# Substitutions in a nanobody designed against Sphingomonas TorD

The target is a Sphingomonas protein annotated as the cytoplasmic chaperone TorD, possibly just one domain of it.

Target sequence: MPQPIPSSSHDALRRAVECVGSQAALARLLGIAQPSVWKWLSKGKPLPAEYVLTVEAETGIPKEQLRPDLYRLVTEDPVVIESKGTLR

Starting nanobody: QVQLVESGGGLVQAGDSLRLACAASGITISNYFIGWFRQAPGKEREYIARITRSGRFTYYADSVKGRYTISRDNAKNTAYLQMNSLKPEDTANYYCAALEAGSPGSYRPYPAYWGQGTQVTVSS

This is the structural model for those sequences.
């Protein structure tokens, strides 16, 4: 049985690199220097917030996986308070 | 029903060019990477080309780099493989696939849907 991925946001960044092909390719997509991408990967960091939508558009990895701290999955009927929730 | 249908295969001479198409239905290919694979009789399926959702990044196996060009037309829900300077060793059944982002632990894009294949035969 494979071990769980240590961090879902870091896992999503590694998947983004594989999707575009290389750290250099990701840097080109984002308009930044490759050492920045390397630093994120080596330090276990998530993708910085300003690049999330660009990476989602190119790779299909959901923004909720790339930065779960900034984006949450929502249903069409948001659950904000149990006593006030409405299903449609 | 999801279908990927390859077309454009046939018999050609060494040095010729051929263009394959991969027409999709049941999915919107702008949501997927597209990959091309080939399989000669009795051999393992070989991954030969991939293109990202927007078409901005492409990747090729060394065996075809410089001779093949992958492209996509998301408005027509179709991807293409232009094959130039064909050699007898390019003879194979060619498959397109719609790829998703990698899974945990693997990180590589993986085929979610496969086409049925189109035969390319290159005579010497």
């Amino acid at each position: 049985m494979p071990q769980p991925i240590p961090s879902s946001s870091h896992d999503a960044l590694r998947r983004a690199v594989e999707c575009v092909g290389s750290q250099a390719a990701l840097a080109r997509l984002l308009g930044i220097a490759q050492p920045s991408v390397w630093k994120w990967l080596s330090k276990g960091k998530p993708l910085p917030a300003e690049y999330v939508l660009t990476v989602e558009a190119e790779t299909g990895i959901p923004k909720e996986q790339l930065r779960p701290d900034l984006y949450r999955l929502v249903t069409e009927d948001p659950v904000v308070i149990e006593s006030k929730g409405t299903l449609r | 029903q999801v279908q990927l249908v390859e077309s454009g295969g046939g018999l050609v001479q060494a040095g010729d060019s051929l263009r394959l198409a991969c027409a999709a239905s049941g999915i919107t290919i702008s949501n997927y990477f597209i990959g091309w694979f080939r399989q000669a009789p009795g051999k393992e399926r070989e991954y030969i080309a991939r293109i990202t959702r927007s078409g901005r990044f492409t990747y090729y196996a060394d065996s075809v780099k410089g001779r093949y060009t992958i492209s996509r037309d998301n408005a027509k829900n179709t991807a293409y493989l232009q094959m130039n300077s064909l050699k007898p060793e390019d003879t194979a059944n060619y498959y397109c696939a719609a790829l998703e982002a990698g899974s945990p632990g693997s990180y590589r894009p993986y085929p979610a849907y496969w086409g049925q294949g189109t035969q390319v035969t290159v005579s010497s």

The site comprises helical target residues between Asp11 and Leu29 and between Glu56 and Gln65, along with loop residues such as Gly21, Gly60 and Ile61. Numbering is sequential along each chain and follows no antibody scheme.

All structures here were modeled, so every effect on binding is a prediction, not a measurement. Each round was compared with the parent, the best design up to that point.

## Round 1: R50H/P109T

Computed binding went down with R50H/P109T. In the parent, the binder's Arg50 in CDR2 grazed target Glu18, Cys19 and Gly21, while Pro109 in CDR3 packed against Cys19. The variant had no reliable pose to show which change mattered.

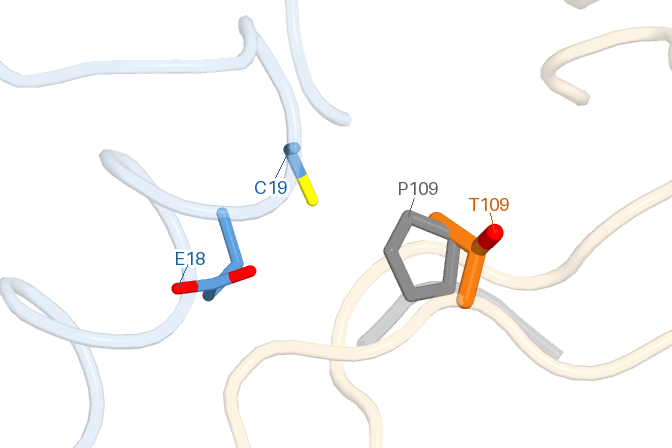
P109T overlaid on the parent's pose near target Glu18 and Cys19, with the old side chain gray, the new one orange and target residues blue. Here and below, any dashes link polar atoms that lie close in one sampled model; the text goes by what most predictions agree on, which may be fewer bonds.

## Round 2: P109T

Alone, P109T also lowered computed binding, and the model could not place the binder with confidence. Proline's ring may have both covered target Cys19 and stiffened CDR3.

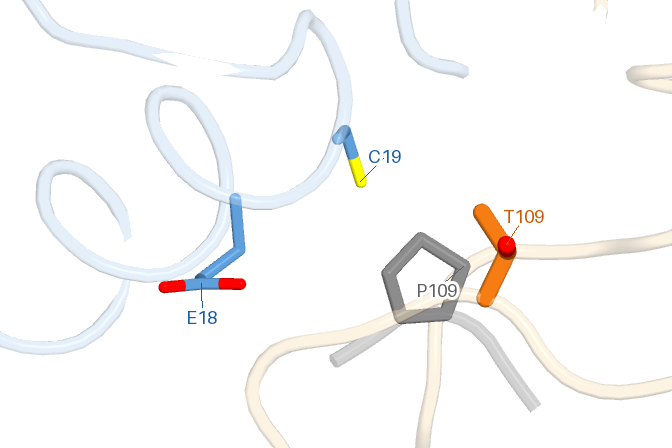
P109T beside target Glu18 and Cys19.

## Round 3: R53L

With R53L, computed binding fell. Arg53 in CDR2 had lain against target Glu58, Thr59 and Gly60. No dependable pose emerged, but a shorter, uncharged side chain may be a poor match for this acidic stretch.

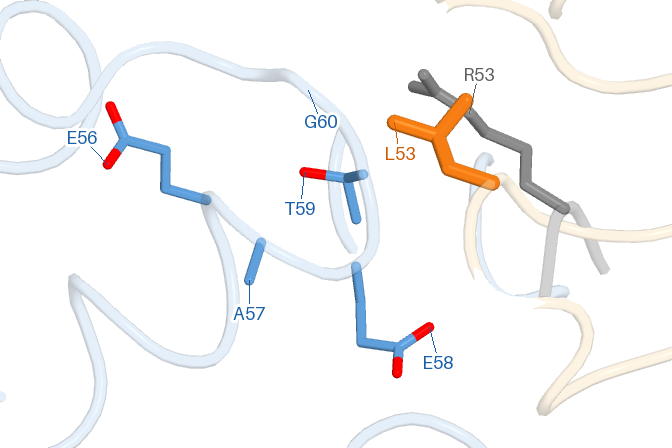
R53L beside target residues Glu56 to Gly60.

## Round 4: A101P/P109T

A101P/P109T sent computed binding down. Ala101 in CDR3 had packed against target Ile61. The variant's pose was uncertain, and because P109T was already unfavorable alone, the new proline's effect remained unknown.

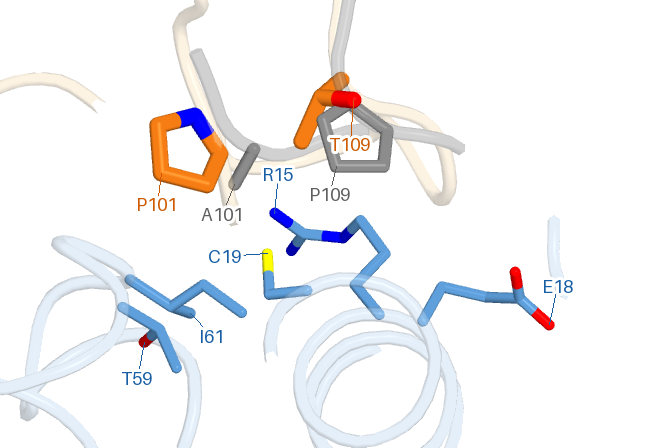
A101P/P109T overlaid on the parent's pose near target Arg15, Cys19 and Ile61.

## Round 5: F57T

Computed binding dropped after F57T. The ring of Phe57 in CDR2 had covered target Val20, Ala25, Arg28 and Leu29. Small, polar threonine probably could not fill this largely nonpolar patch, though its placement was unresolved.

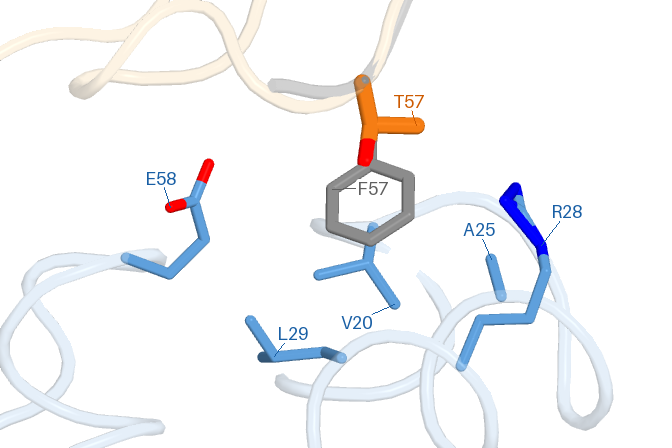
F57T overlaid on the parent's pose near target Val20, Ala25, Arg28 and Leu29.

## Round 6: F33L/P109T

F33L/P109T raised computed binding and became the parent. Leu33 in CDR1 packed against target Cys19 and Thr59, as phenylalanine had, while Thr109 only brushed Cys19. The binder's Arg53 gained a backbone-to-backbone hydrogen bond with target Glu58. Binder Arg56 lost its packing on Leu29, Phe57 its packing on Arg28, and Gly102 its hydrogen bond to Arg15.

Comparison with round 2 shows that F33L helped when Thr109 was present, perhaps because the smaller leucine let neighboring loops settle. It was never tried alone on the starting design.

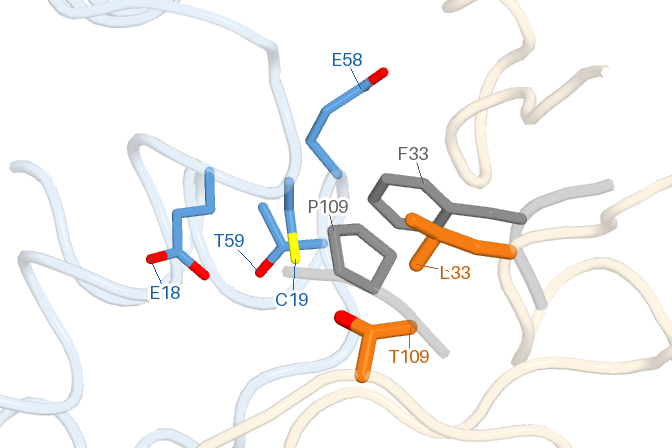
F33L/P109T beside target Glu18, Cys19, Glu58 and Thr59.

## Round 7: R50Y

R50Y reduced computed binding. The parent's Arg50 hydrogen-bonded to the backbone of target Glu18, whereas tyrosine bonded to the Val20 backbone and packed against that residue. The pose shifted, and CDR3 gained contacts with target Arg15 and Cys19, but binder Arg56 lost its bond to Arg28 and Phe57 left Val20. The bulky ring may have displaced CDR2.

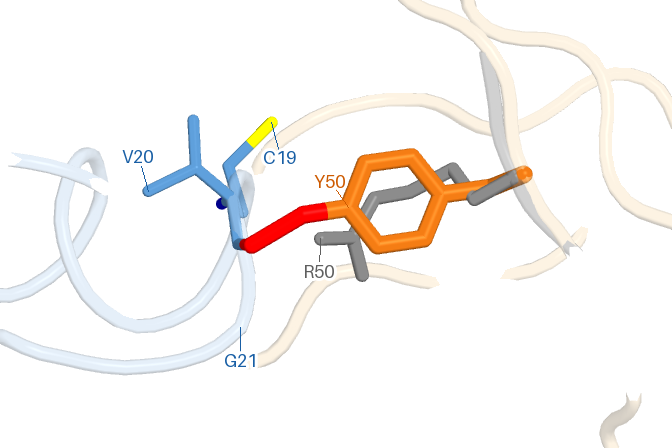
R50Y near target Cys19, Val20 and Gly21, with the parent overlaid on the new pose.

## Round 8: R53K

Computed binding went down sharply with R53K. Besides its packing and its bond to target Glu58, Arg53 had hydrogen-bonded to the Glu56 backbone. Lysine kept the charge yet gave no credible pose, suggesting that arginine's flat, hydrogen-bonding tip mattered too.

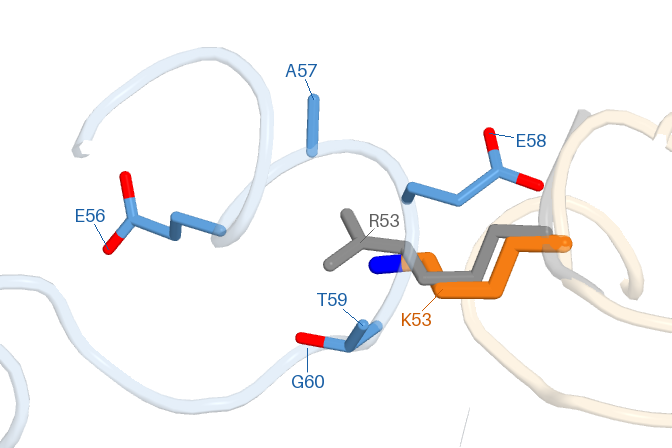
R53K beside target residues Glu56 to Gly60.

## Round 9: R53G/S54N

A steep fall in computed binding followed R53G/S54N. Glycine removed the arginine side chain, and asparagine replaced a CDR2 serine that had hydrogen-bonded to target Glu58. The binder could not be placed reliably, and either change could have been responsible.

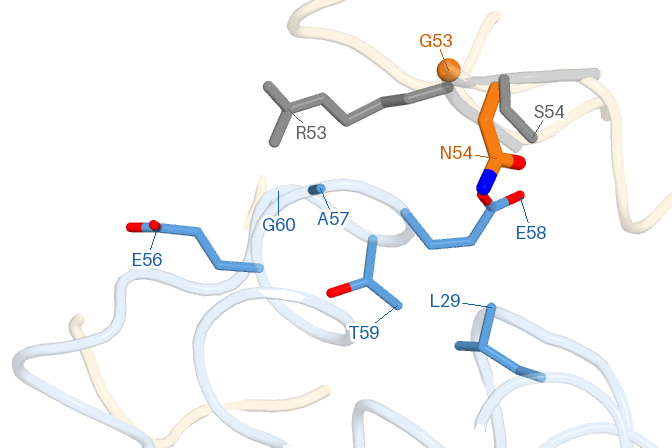
R53G/S54N overlaid on the parent's pose near target Glu56, Glu58 and Gly60.

## Round 10: F57W/G102N

F57W/G102N cut computed binding severely. Phe57 had packed against target Val20, Ala25, Leu29 and Glu58, and the backbone of Gly102 in CDR3 had bonded to Gln65. Either larger side chain might have crowded the interface, but the pose was too uncertain to tell.

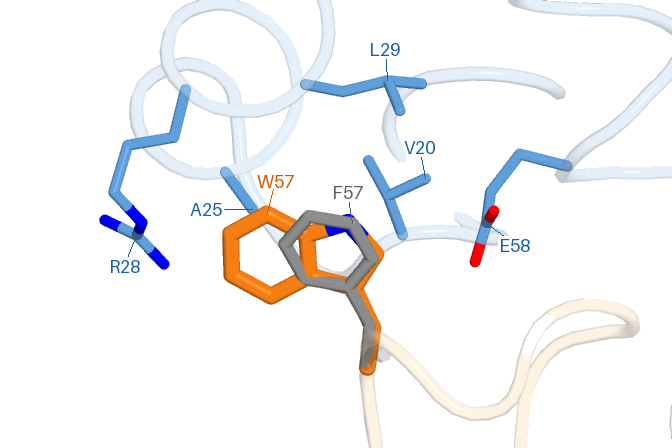
F57W overlaid on the parent's pose near target Val20, Ala25 and Leu29.

## Round 11: R56K

R56K left computed binding about level, and the parent stayed. Arg56 in CDR2 had hydrogen-bonded to the backbone of target Arg28, while lysine merely grazed Glu58. That bond therefore seemed dispensable.

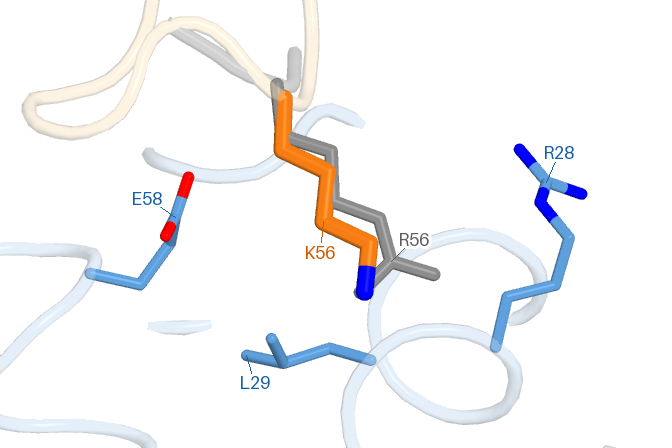
R56K beside target Arg28, Leu29 and Glu58.

## Round 12: L33F/R50E

Computed binding plunged with L33F/R50E, which yielded no trustworthy pose. Phenylalanine at the contact with target Cys19 and Thr59 restored the unfavorable Phe33/Thr109 pairing of round 2. Glutamate could not donate Arg50's hydrogen bond to the target Glu18 backbone and may have been repelled by that acidic residue. The two effects could not be separated.

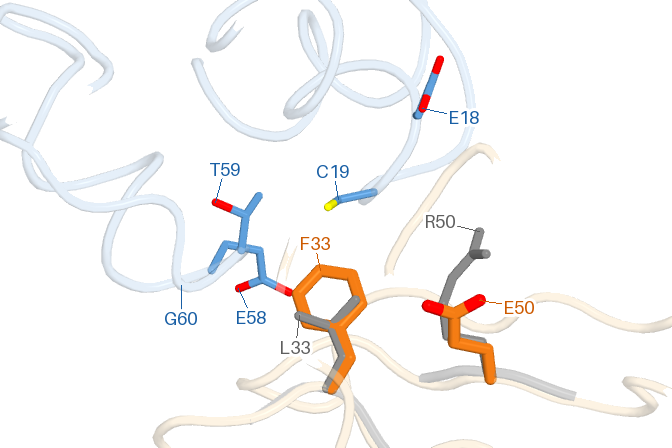
L33F/R50E overlaid on the parent's pose near target Glu18, Cys19 and Thr59.

## Round 13: S54F

S54F drove computed binding far down. Serine's hydroxyl had bonded to target Glu58. Although no clear pose was obtained, a large nonpolar ring would forfeit that bond and could crowd the carboxylate.

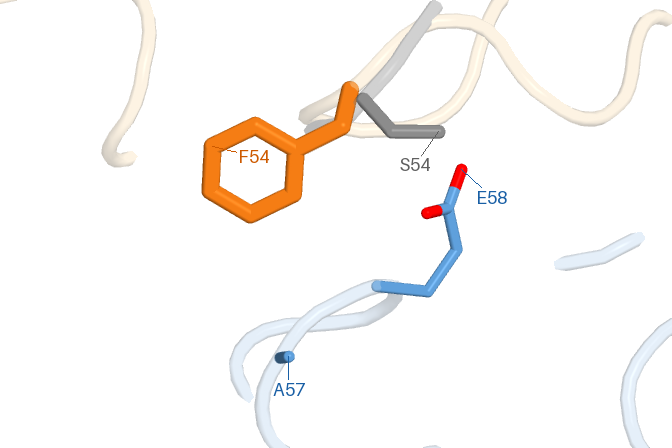
S54F beside target Ala57 and Glu58.

## Round 14: R56K/Y107F

Computed binding held roughly steady with R56K/Y107F, so the pair was not kept. Lys56 behaved as in round 11. In CDR3, Tyr107 had only skimmed target Arg15, and phenylalanine packed against Arg14. The hydroxyl apparently contributed little in this parent.

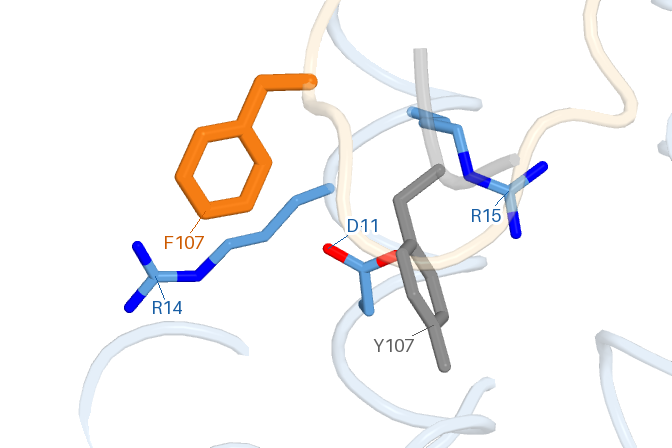
Y107F near target Asp11, Arg14 and Arg15, with the parent overlaid on the new pose.

## Round 15: R56S

With R56S, computed binding went up, and this variant became the parent. Serine traded the bond to the target Arg28 backbone for one to Glu58. As the pose shifted, binder Arg50 bonded to the Cys19 backbone, Ala101 packed against Cys19, and Phe57 regained Arg28 while leaving Val20 and Glu58. Since lysine had brought no gain, the benefit probably came from a short hydroxyl side chain that could engage Glu58, rather than simply from losing arginine.

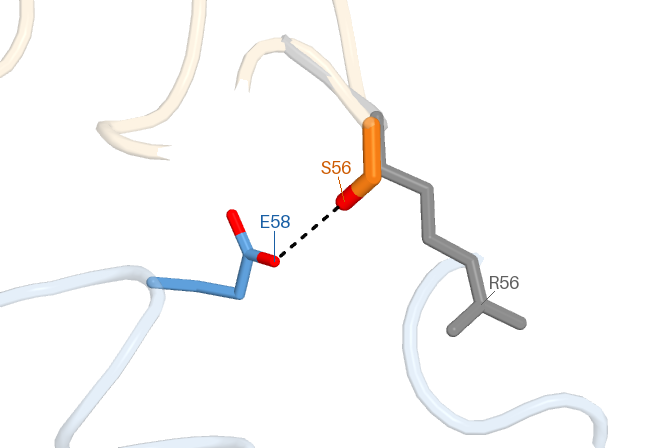
R56S near target Glu58, with the parent overlaid on the new pose.

## Round 16: R50H

R50H lifted computed binding greatly and was kept. Arginine had bonded to the backbones of target Glu18 and Cys19 and packed against Cys19. Histidine bonded to the backbones of Cys19 and Val20, and binder Phe57 recovered its packing on Val20. The compact ring seemed to reach the target backbone without displacing Phe57 as tyrosine had. In round 1, the same substitution had accompanied the unfavorable Phe33/Thr109 pairing, which may have masked its value.

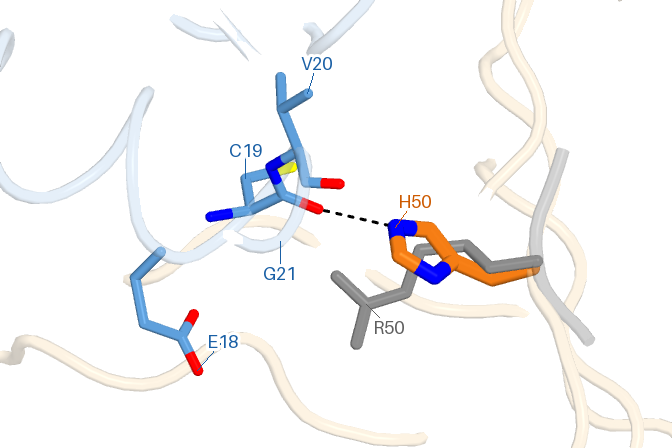
R50H beside target Glu18, Cys19, Val20 and Gly21.

## The final design

The best design carried F33L/R50H/R56S/P109T. Its computed binding was far above that of the starting nanobody, and its interface was modeled with confidence.

Final sequence: QVQLVESGGGLVQAGDSLRLACAASGITISNYLIGWFRQAPGKEREYIAHITRSGSFTYYADSVKGRYTISRDNAKNTAYLQMNSLKPEDTANYYCAALEAGSPGSYRTYPAYWGQGTQVTVSS

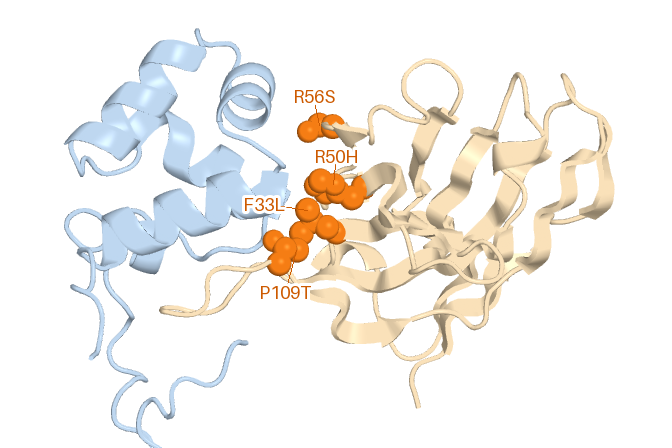
The final complex, with the target pale blue, the binder pale orange and side chains that differ from the start as orange spheres.

## What this target wants from a binder

The predictions favor an interface centered on CDR2. Target Glu58 accepted hydrogen bonds from the binder's Thr52, Ser54 and Ser56, making small hydroxyl side chains a good fit. Position 53 preferred arginine, which finally lay against target Glu58 and Gly60 and bonded to the Ala57 and Glu58 backbones.

Around target Cys19 and Val20, the models favored histidine at binder position 50 for backbone hydrogen bonds, and leucine at 33, alongside Thr109, for packing. Phenylalanine at 57 covered target Val20, Ala25, Arg28 and Leu29. CDR3 completed the interface, with backbone bonds to target Asp11 and Arg15, Ala101 against Cys19 and Ile61, Tyr107 against Arg14 and Glu18, and Thr109 bonded to Glu18.

The predictions argue against replacing Arg53, even with lysine, and against phenylalanine at 54, threonine at 57, tyrosine at 50 and Thr109 combined with Phe33. A substitution from a losing pair can still deserve another trial once its surroundings have changed.